# Fitting a nanobody to a STAS/SEC14 domain

A tryptophan marks the edge of this binding site, on the last helix of a STAS/SEC14 domain-containing protein from Gammaproteobacteria. Beside it lie a phenylalanine, several alanines and a scattering of acidic side chains.

Target: MFRVEKQGENHLYIELDGQMDSEQMEVALNEFILLAQGIEKGTMLYEIASFHFPSFSAIGIKLSKLPTLFSLIGKFRKAAVLTDETWLQKVSEIEGLLIPGLDIEAFPLDEKAAAEAWLAAE

Starting nanobody: QLQLVESGGGLVQAGGSLRLSCTASGSSYRMGWFRQGPGKEREFVAYIRISKGTTYYADSVKGRFTISRDNAKNTLYLQMNSLKSEDTAVYYCAAEPEFDLNKRVWGKGTRVTVSS

Modelled complex:
């Protein structure tokens, strides 16, 4: 399951739970691209109960959108990742070191208040 | 093998101030304070990202509590001002030595009691 919601002018809430096929991934990316328009120095909160990589065909479609995705990363200054999945916690912190201007922090699923406080900080 | 030792808890009157300390035996990526009041679940109080110095607070303590770290780099502080009875709790220091939240280390806790 994937859901994205714009909350306020510069905040996106993203919920991920389970596996997506190539069609579901394309819909998810298009919704994200649409809702991210007009955002500048925004924040994101990802709530990820579970997530599995999509099929190879879904990955191929995603590669055609990479230039657009890179431009969208520049719209955000912070991303909080709520997850109990250890591999997502590690990837989120390493990813933050590799993307200048975007801070990424991971939090346990039951610490949403800490994630929101971090997102609100400078 | 990271170890955390808290100190500074005690009894204080409402409106008063108290400073908690947490000494760490090694380096960590992020440190913070949590608290657990009587009959309540443990809740977030404050965090500091060690390398960046970024601090953030729960709404219930924002403006009253300040998290900081000593220049010696191994002691975390929580300055608690304008204390209220609802701040009564056991306060726990937490540290994350690596990017795996299952490896988070907790101190034994220090009790803070705010009397009216």
């Amino acid at each position: 399951m994937f859901r994205v919601e714009k909350q306020g002018e510069n905040h996106l809430y993203i919920e991920l739970d389970g596996q997506m096929d190539s069609e579901q991934m394309e819909v998810a990316l298009n919704e994200f691209i649409l809702l991210a328009q007009g955002i500048e120095k925004g924040t994101m909160l990802y709530e990820i109960a579970s997530f599995h990589f999509p099929s190879f065909s879904a990955i191929g479609i995603k590669l055609s959108k990479l230039p657009t995705l890179f431009s969208l990363i520049g719209k955000f200054r912070k991303a909080a990742v709520l997850t109990d999945e250890t591999w997502l916690q590690k990837v989120s912190e390493i990813e933050g070191l590799l993307i200048p201007g975007l801070d990424i922090e991971a939090f346990p699923l039951d610490e949403k208040a800490a994630a929101e406080a971090w997102l609100a900080a400078e | 093998q990271l170890q955390l030792v808290e100190s500074g808890g005690g009894l204080v009157q409402a409106g008063g101030s108290l400073r908690l300390s947490c000494t760490a035996s090694g380096s960590s990526y992020r440190m913070g304070w949590f608290r657990q009041g009587p009959g309540k679940e443990r809740e977030f109080v404050a965090y500091i990202r060690i390398s960046k110095g970024t601090t953030y607070y729960a709404d219930s303590v924002k403006g009253r509590f300040t998290i900081s770290r000593d220049n010696a780099k191994n002691t975390l502080y929580l300055q608690m001002n304008s204390l209220k009875s609802e701040d009564t709790a056991v306060y726990y220091c937490a540290a994350e030595p690596e990017f795996d939240l299952n490896k988070r280390v907790w101190g034994k806790g220090t009790r803070v009691t705010v009397s009216s």

All structures and outcomes here are computer predictions, untested by experiment. Residues are numbered sequentially along each chain, without an antibody numbering scheme. Each mutant is built on the best design so far, and its swaps carry forward only if it does better.

## 1. L101N

Would you expect L101N, in the binder's CDR3 loop, to help it engage the target?

Result: No, it should hinder engagement. The leucine rests against target Q89, A106, F107 and P108, and its backbone hydrogen-bonds to Q89. With asparagine, the binder cannot be placed reliably. A short polar side chain is probably a poor match for this largely nonpolar patch.

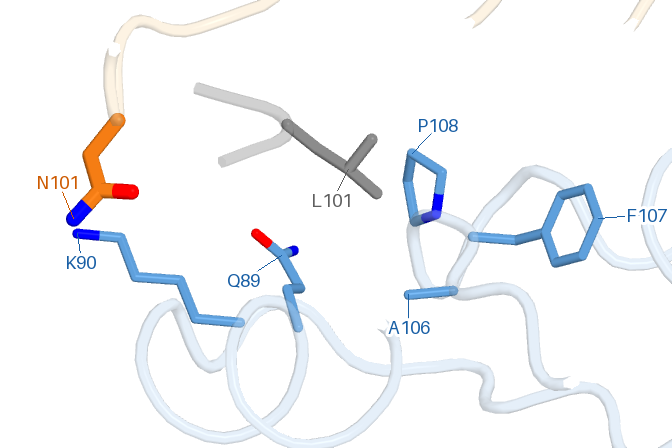
L101N overlaid on the earlier pose, with the old side chain gray, the new one orange and target Q89, A106, F107 and P108 blue. Each close-up shows one of several predicted models, with close polar atoms joined by dashes; the text counts only contacts that most of the models share.

## 2. R49S+T55I

How does R49S+T55I, in CDR2, compare with the starting design?

Result: It probably outperforms it, and both swaps stay. Serine replaces the arginine's salt bridge to target E105 with a hydrogen bond, while binder position 55 only grazes target A121 either way. Binder T54 now meets target W118, and binder Y56 takes over from Y47 against target A114. The loop may sit more comfortably, though neither swap can be credited alone.

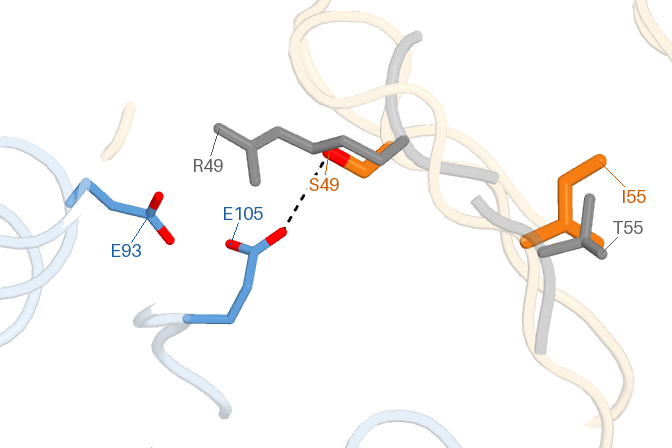
R49S+T55I with target E93 and E105.

## 3. P97I+K103R

Does P97I+K103R, in CDR3, enhance binding?

Result: No, it is predicted to reduce binding. Neither position holds a steady target contact before or after. Binder I50 and S51 even gain hydrogen bonds to target E105, so the contacts do not explain the decline. The proline may help shape the loop.

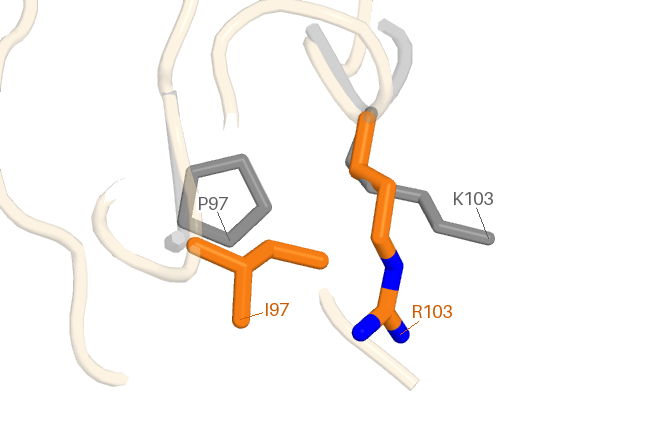
P97I+K103R, with no target residue close enough to draw.

## 4. R30Y+N102T

Does R30Y+N102T, spanning CDR1 and CDR3, favor binding or disfavor it?

Result: It strongly disfavors predicted binding. Binder R30 forms a salt bridge with target E105 and a hydrogen bond to the backbone of target A106, whereas binder N102 only brushes target T86. The mutant has no dependable pose. Losing the arginine is the likelier cause, but this pair cannot settle that.

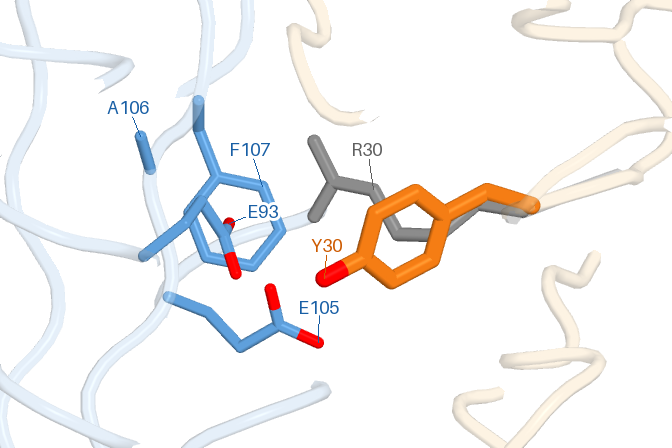
R30Y overlaid on the earlier pose, with target E93, E105, A106 and F107.

## 5. T54F

Does T54F, in CDR2, improve complementarity with the target?

Result: No, modelled binding worsens sharply. The threonine lies against target W118, and with phenylalanine the binder's placement becomes uncertain. Aromatic rings often pair well with tryptophan, but there may be too little room for one here.

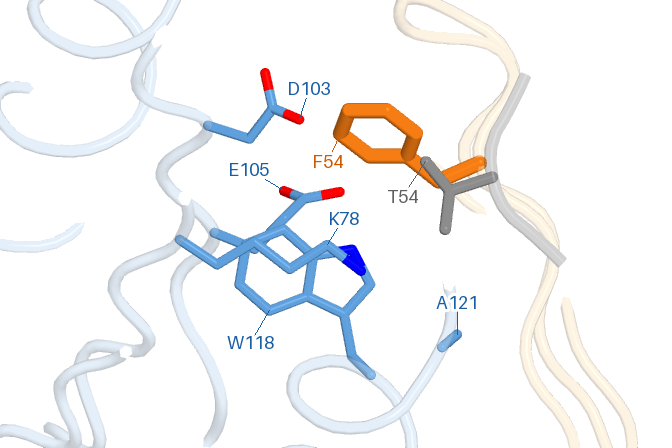
T54F with target K78, D103, E105, W118 and A121.

## 6. E96H+L101R

Would you expect E96H+L101R, both in CDR3, to help engagement?

Result: Yes, it should help, and both swaps carry forward. Binder E96 has no steady partner, but histidine touches target P108 and hydrogen-bonds to target E111. Arginine gives up the leucine's patch for a salt bridge with target E93.

The pose shifts as well. Binder R30 reaches target F107, binder F44 meets target A113, and binder Y47 hydrogen-bonds to target E111. Binder T54 leaves target W118, and binder F99 leaves target K90 and E93. Removing a negative charge and adding a positive one plausibly suits this acidic surface, though each swap's share is unknown.

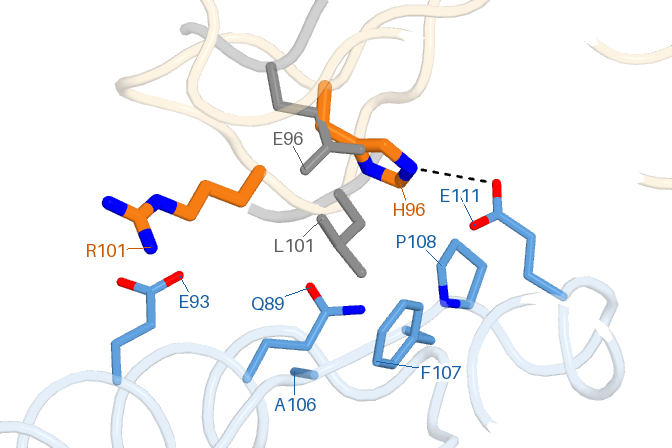
E96H+L101R with target Q89, E93, A106, F107, P108 and E111.

## 7. Y47H+R104S

How does Y47H+R104S compare with the best design so far?

Result: It probably underperforms by a wide margin. Binder Y47, at the foot of CDR2, hydrogen-bonds to target E111 and leans on target A114. Binder R104, in CDR3, forms salt bridges with target D110 and E111. No convincing complex emerges with the shorter side chains, perhaps because E111 loses partners on both sides.

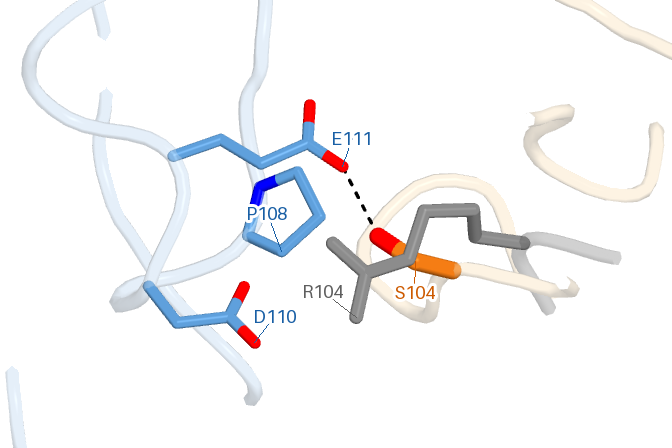
R104S with target P108, D110 and E111.

## 8. R104K

Does R104K enhance binding?

Result: No, it is expected to reduce binding. Lysine keeps the salt bridges to target D110 and E111 and sits against E111, but elsewhere binder K52 loses its bridge to target D103. Charge alone seems insufficient. Arginine's broad, flat tip may hold the neighboring acids in a better geometry.

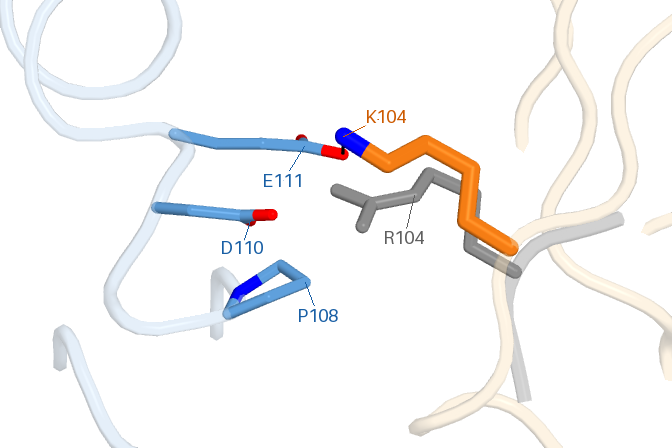
R104K with target P108, D110 and E111.

## 9. H96R

Does H96R, in CDR3, favor binding or disfavor it?

Result: It heavily disfavors binding in the prediction. Arginine keeps the contact with target P108 but loses the histidine's hydrogen bond to target E111, and no salt bridge replaces it. Even beside an acid, the length and direction of a side chain appear to matter more than added positive charge.

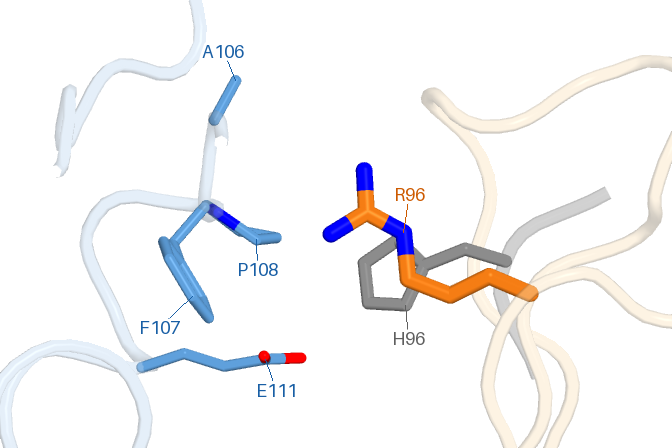
H96R with target A106, F107, P108 and E111.

## 10. S49H

Does S49H, in CDR2, improve complementarity?

Result: Yes, predicted binding improves, making this the best design so far. In the current pose the serine hardly reaches target E105, while histidine settles against it. Binder R30 gains a salt bridge to target E111, and binder K52 switches from target D103 to E105, although binder R101 loses its bridge to target E93. The ring probably fills a gap beside E105.

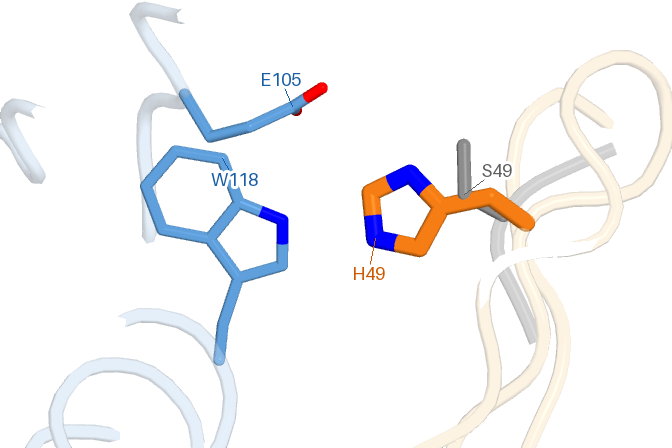
S49H with target E105 and W118.

## 11. R101T+R104Y

Would you expect R101T+R104Y, in CDR3, to help engagement?

Result: No, it should hinder engagement severely. Binder R101 lies against target E93, while binder R104 covers target P108 and bridges D110 and E111. Without these arginines, the binder finds no reliable position. Lost charge pairing is a reasonable explanation, though the two effects cannot be separated.

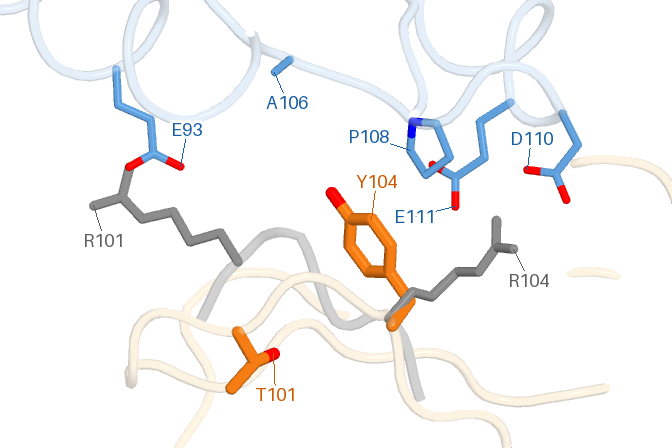
R101T+R104Y overlaid on the earlier pose, with target E93, P108, D110 and E111.

## 12. H49R+R101L

How does H49R+R101L, which restores two starting residues, compare with the best design so far?

Result: It probably matches it, so the binder keeps H49 and R101. Arginine at 49 turns a simple contact with target E105 into salt bridges with E93 and E105. Leucine at 101 leaves target E93 and returns to Q89, A106 and P108.

Nearby, binder Y29 moves its packing from target E105 to E93, binder N102 moves from target Q89 to D84, and binder R30 loses its bridge to target E111. Gains and losses appear to cancel.

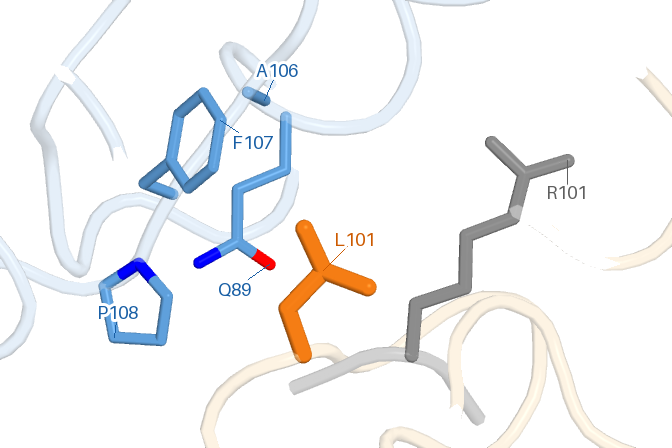
R101L with the old binder overlaid on the new pose, beside target Q89, A106, F107 and P108.

## 13. R30Y

Does R30Y on its own enhance binding?

Result: No, it greatly reduces computed binding. Binder R30 now bridges target E105 and E111, hydrogen-bonds to the A106 backbone and lies along F107. With tyrosine, the pose is unresolved. This swap is damaging even without N102T, presumably because a neutral, rigid ring cannot link the two acids.

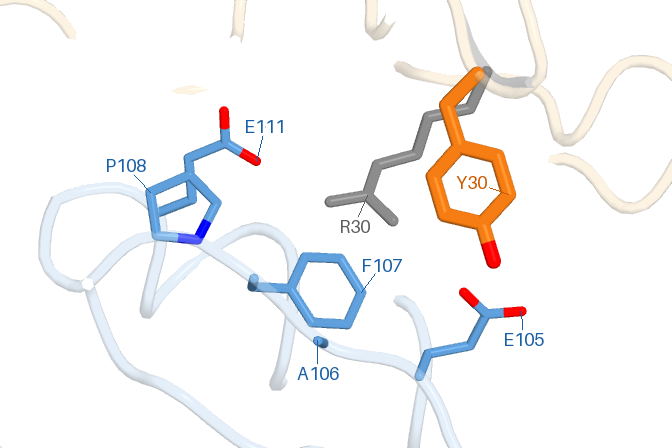
R30Y overlaid on the earlier pose, with target E105, A106, F107 and E111.

## 14. Y29F+R30F

Does Y29F+R30F, in CDR1, favor binding or disfavor it?

Result: It is predicted to disfavor binding strongly. Y29F removes the hydroxyl that can hydrogen-bond to target E105, and R30F removes the charge that pairs with target E105 and E111. No trustworthy arrangement remains. Two greasy rings probably offer these acids too little, though neither swap is isolated here.

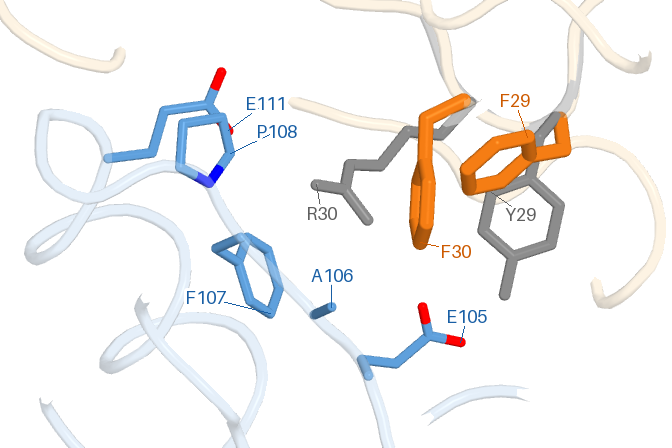
Y29F+R30F overlaid on the earlier pose, with target E105, A106, F107 and E111.

## 15. R104Q

Does R104Q improve complementarity?

Result: No, modelled binding becomes far worse. The arginine touches target P108 and pairs with D110 and E111, and with glutamine the binder has no clear placement. Glutamine can donate hydrogen bonds but is shorter and neutral. Alongside the milder loss with lysine, this suggests that the position needs a positive charge.

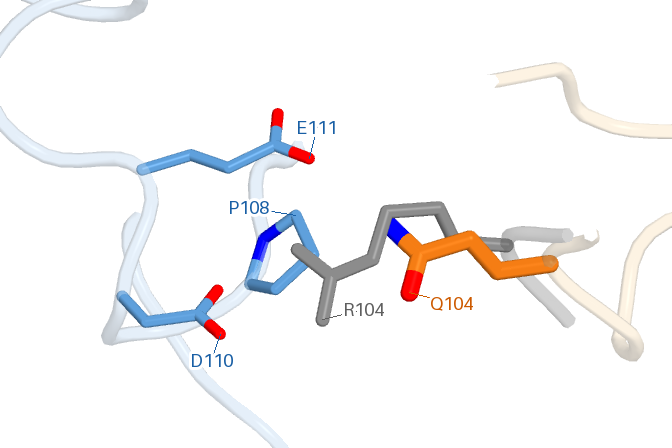
R104Q overlaid on the earlier pose, with target P108, D110 and E111.

## 16. S28A

Would you expect S28A, in CDR1, to help engagement?

Result: No, predicted engagement seems unaffected, and the serine stays. Neither side chain makes a lasting target contact. Binder N102 slips off target Q89 and binder R104 off target P108, apparently at little cost.

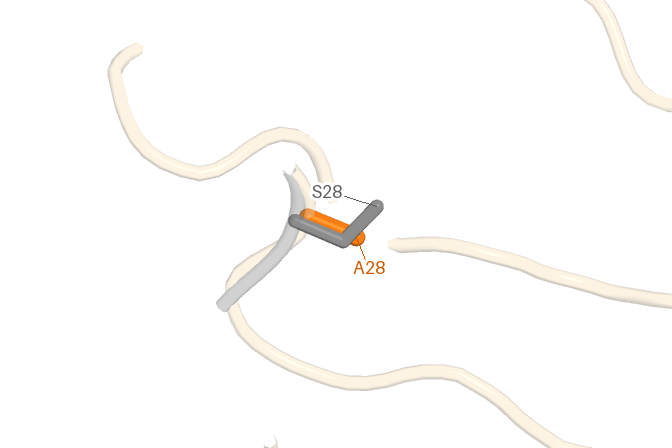
S28A, with no target residue close enough to draw.

## 17. H96F

How does H96F compare with the best design so far?

Result: It probably falls far short. The histidine rests on target P108 and hydrogen-bonds to E111, whereas phenylalanine leaves the pose in doubt. It keeps a ring but has no polar side-chain atoms. As with H96R, the missing hydrogen bond is a likely cause.

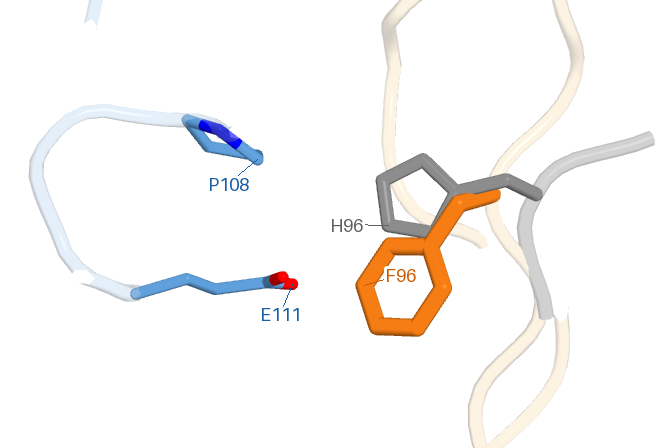
H96F overlaid on the earlier pose, with target P108 and E111.

## 18. Y47N+T54W

Does Y47N+T54W, at either end of CDR2, enhance binding?

Result: No, expected binding drops steeply, and no credible pose is found. Asparagine is probably too short to replace the tyrosine against target E111 and A114. Binder T54 only skims target W118, yet tryptophan may crowd that spot, as phenylalanine seems to. Either swap could be responsible.

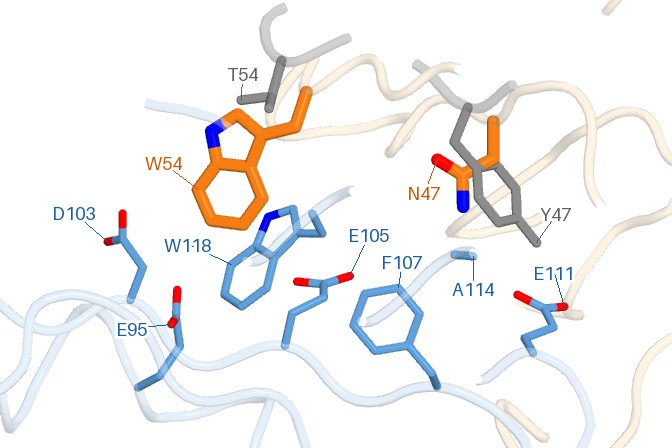
Y47N+T54W with target residues including E105, F107, E111, A114 and W118.

## 19. Y29Q

Does Y29Q, in CDR1, favor binding or disfavor it?

Result: It disfavors predicted binding by a large margin. The tyrosine both lies against target E105 and hydrogen-bonds to it. Glutamine can also form hydrogen bonds, yet the complex becomes uncertain, suggesting that the ring's reach and flat surface matter.

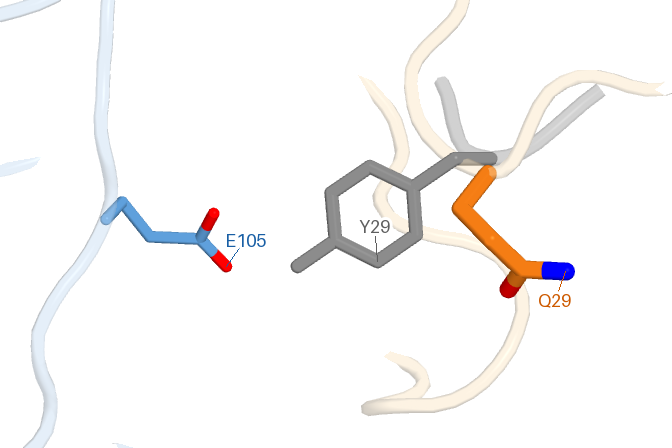
Y29Q with target E105.

## The overall best design

Mutant 10 finishes on top, differing from the start by R49H+T55I+E96H+L101R. It is predicted to be far better than the starting design, with moderate confidence in the modelled interface.

Final nanobody: QLQLVESGGGLVQAGGSLRLSCTASGSSYRMGWFRQGPGKEREFVAYIHISKGTIYYADSVKGRFTISRDNAKNTLYLQMNSLKSEDTAVYYCAAHPEFDRNKRVWGKGTRVTVSS

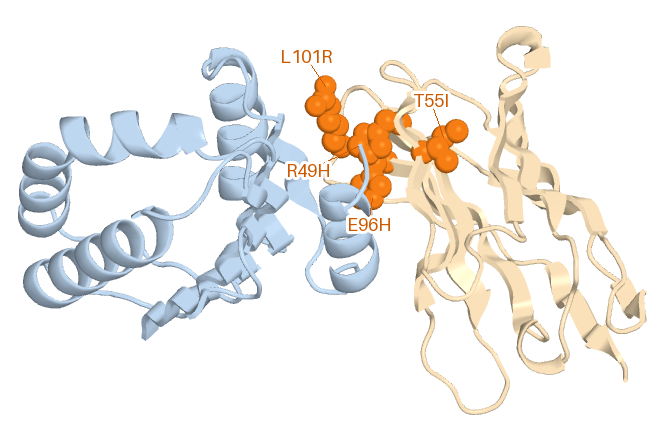
The whole final complex, with the target pale blue, the binder pale orange and the side chains that differ from the start as orange spheres.

## What this target wants

The predictions favor a binder that gives target E105, D110 and E111 well-placed partners. Single swaps make the clearest case for four binder residues: tyrosine at 29 against E105, arginine at 30 spanning E105 and E111, histidine at 96 hydrogen-bonding to E111, and arginine at 104 pairing with D110 and E111.

Binder aromatics surround this polar core. Y47 meets target E111 and A114, though it is only ever changed alongside another residue. Binder F34, F44 and Y56 cover the target's last helix, with Y56 reaching target F107 and W118, but no swap tests them.

There is more freedom at binder positions 49 and 101, where histidine with arginine does about as well as arginine with leucine. Position 28 accepts serine or alanine.

The predictions argue against bulky rings at binder position 54, asparagine at 101, and neutral replacements at 30 or 104. They also caution against treating similar side chains as interchangeable. Lysine keeps the charge at 104 and phenylalanine keeps a ring at 96, yet both fall short, so this surface appears to reward shape and hydrogen-bond geometry along with charge.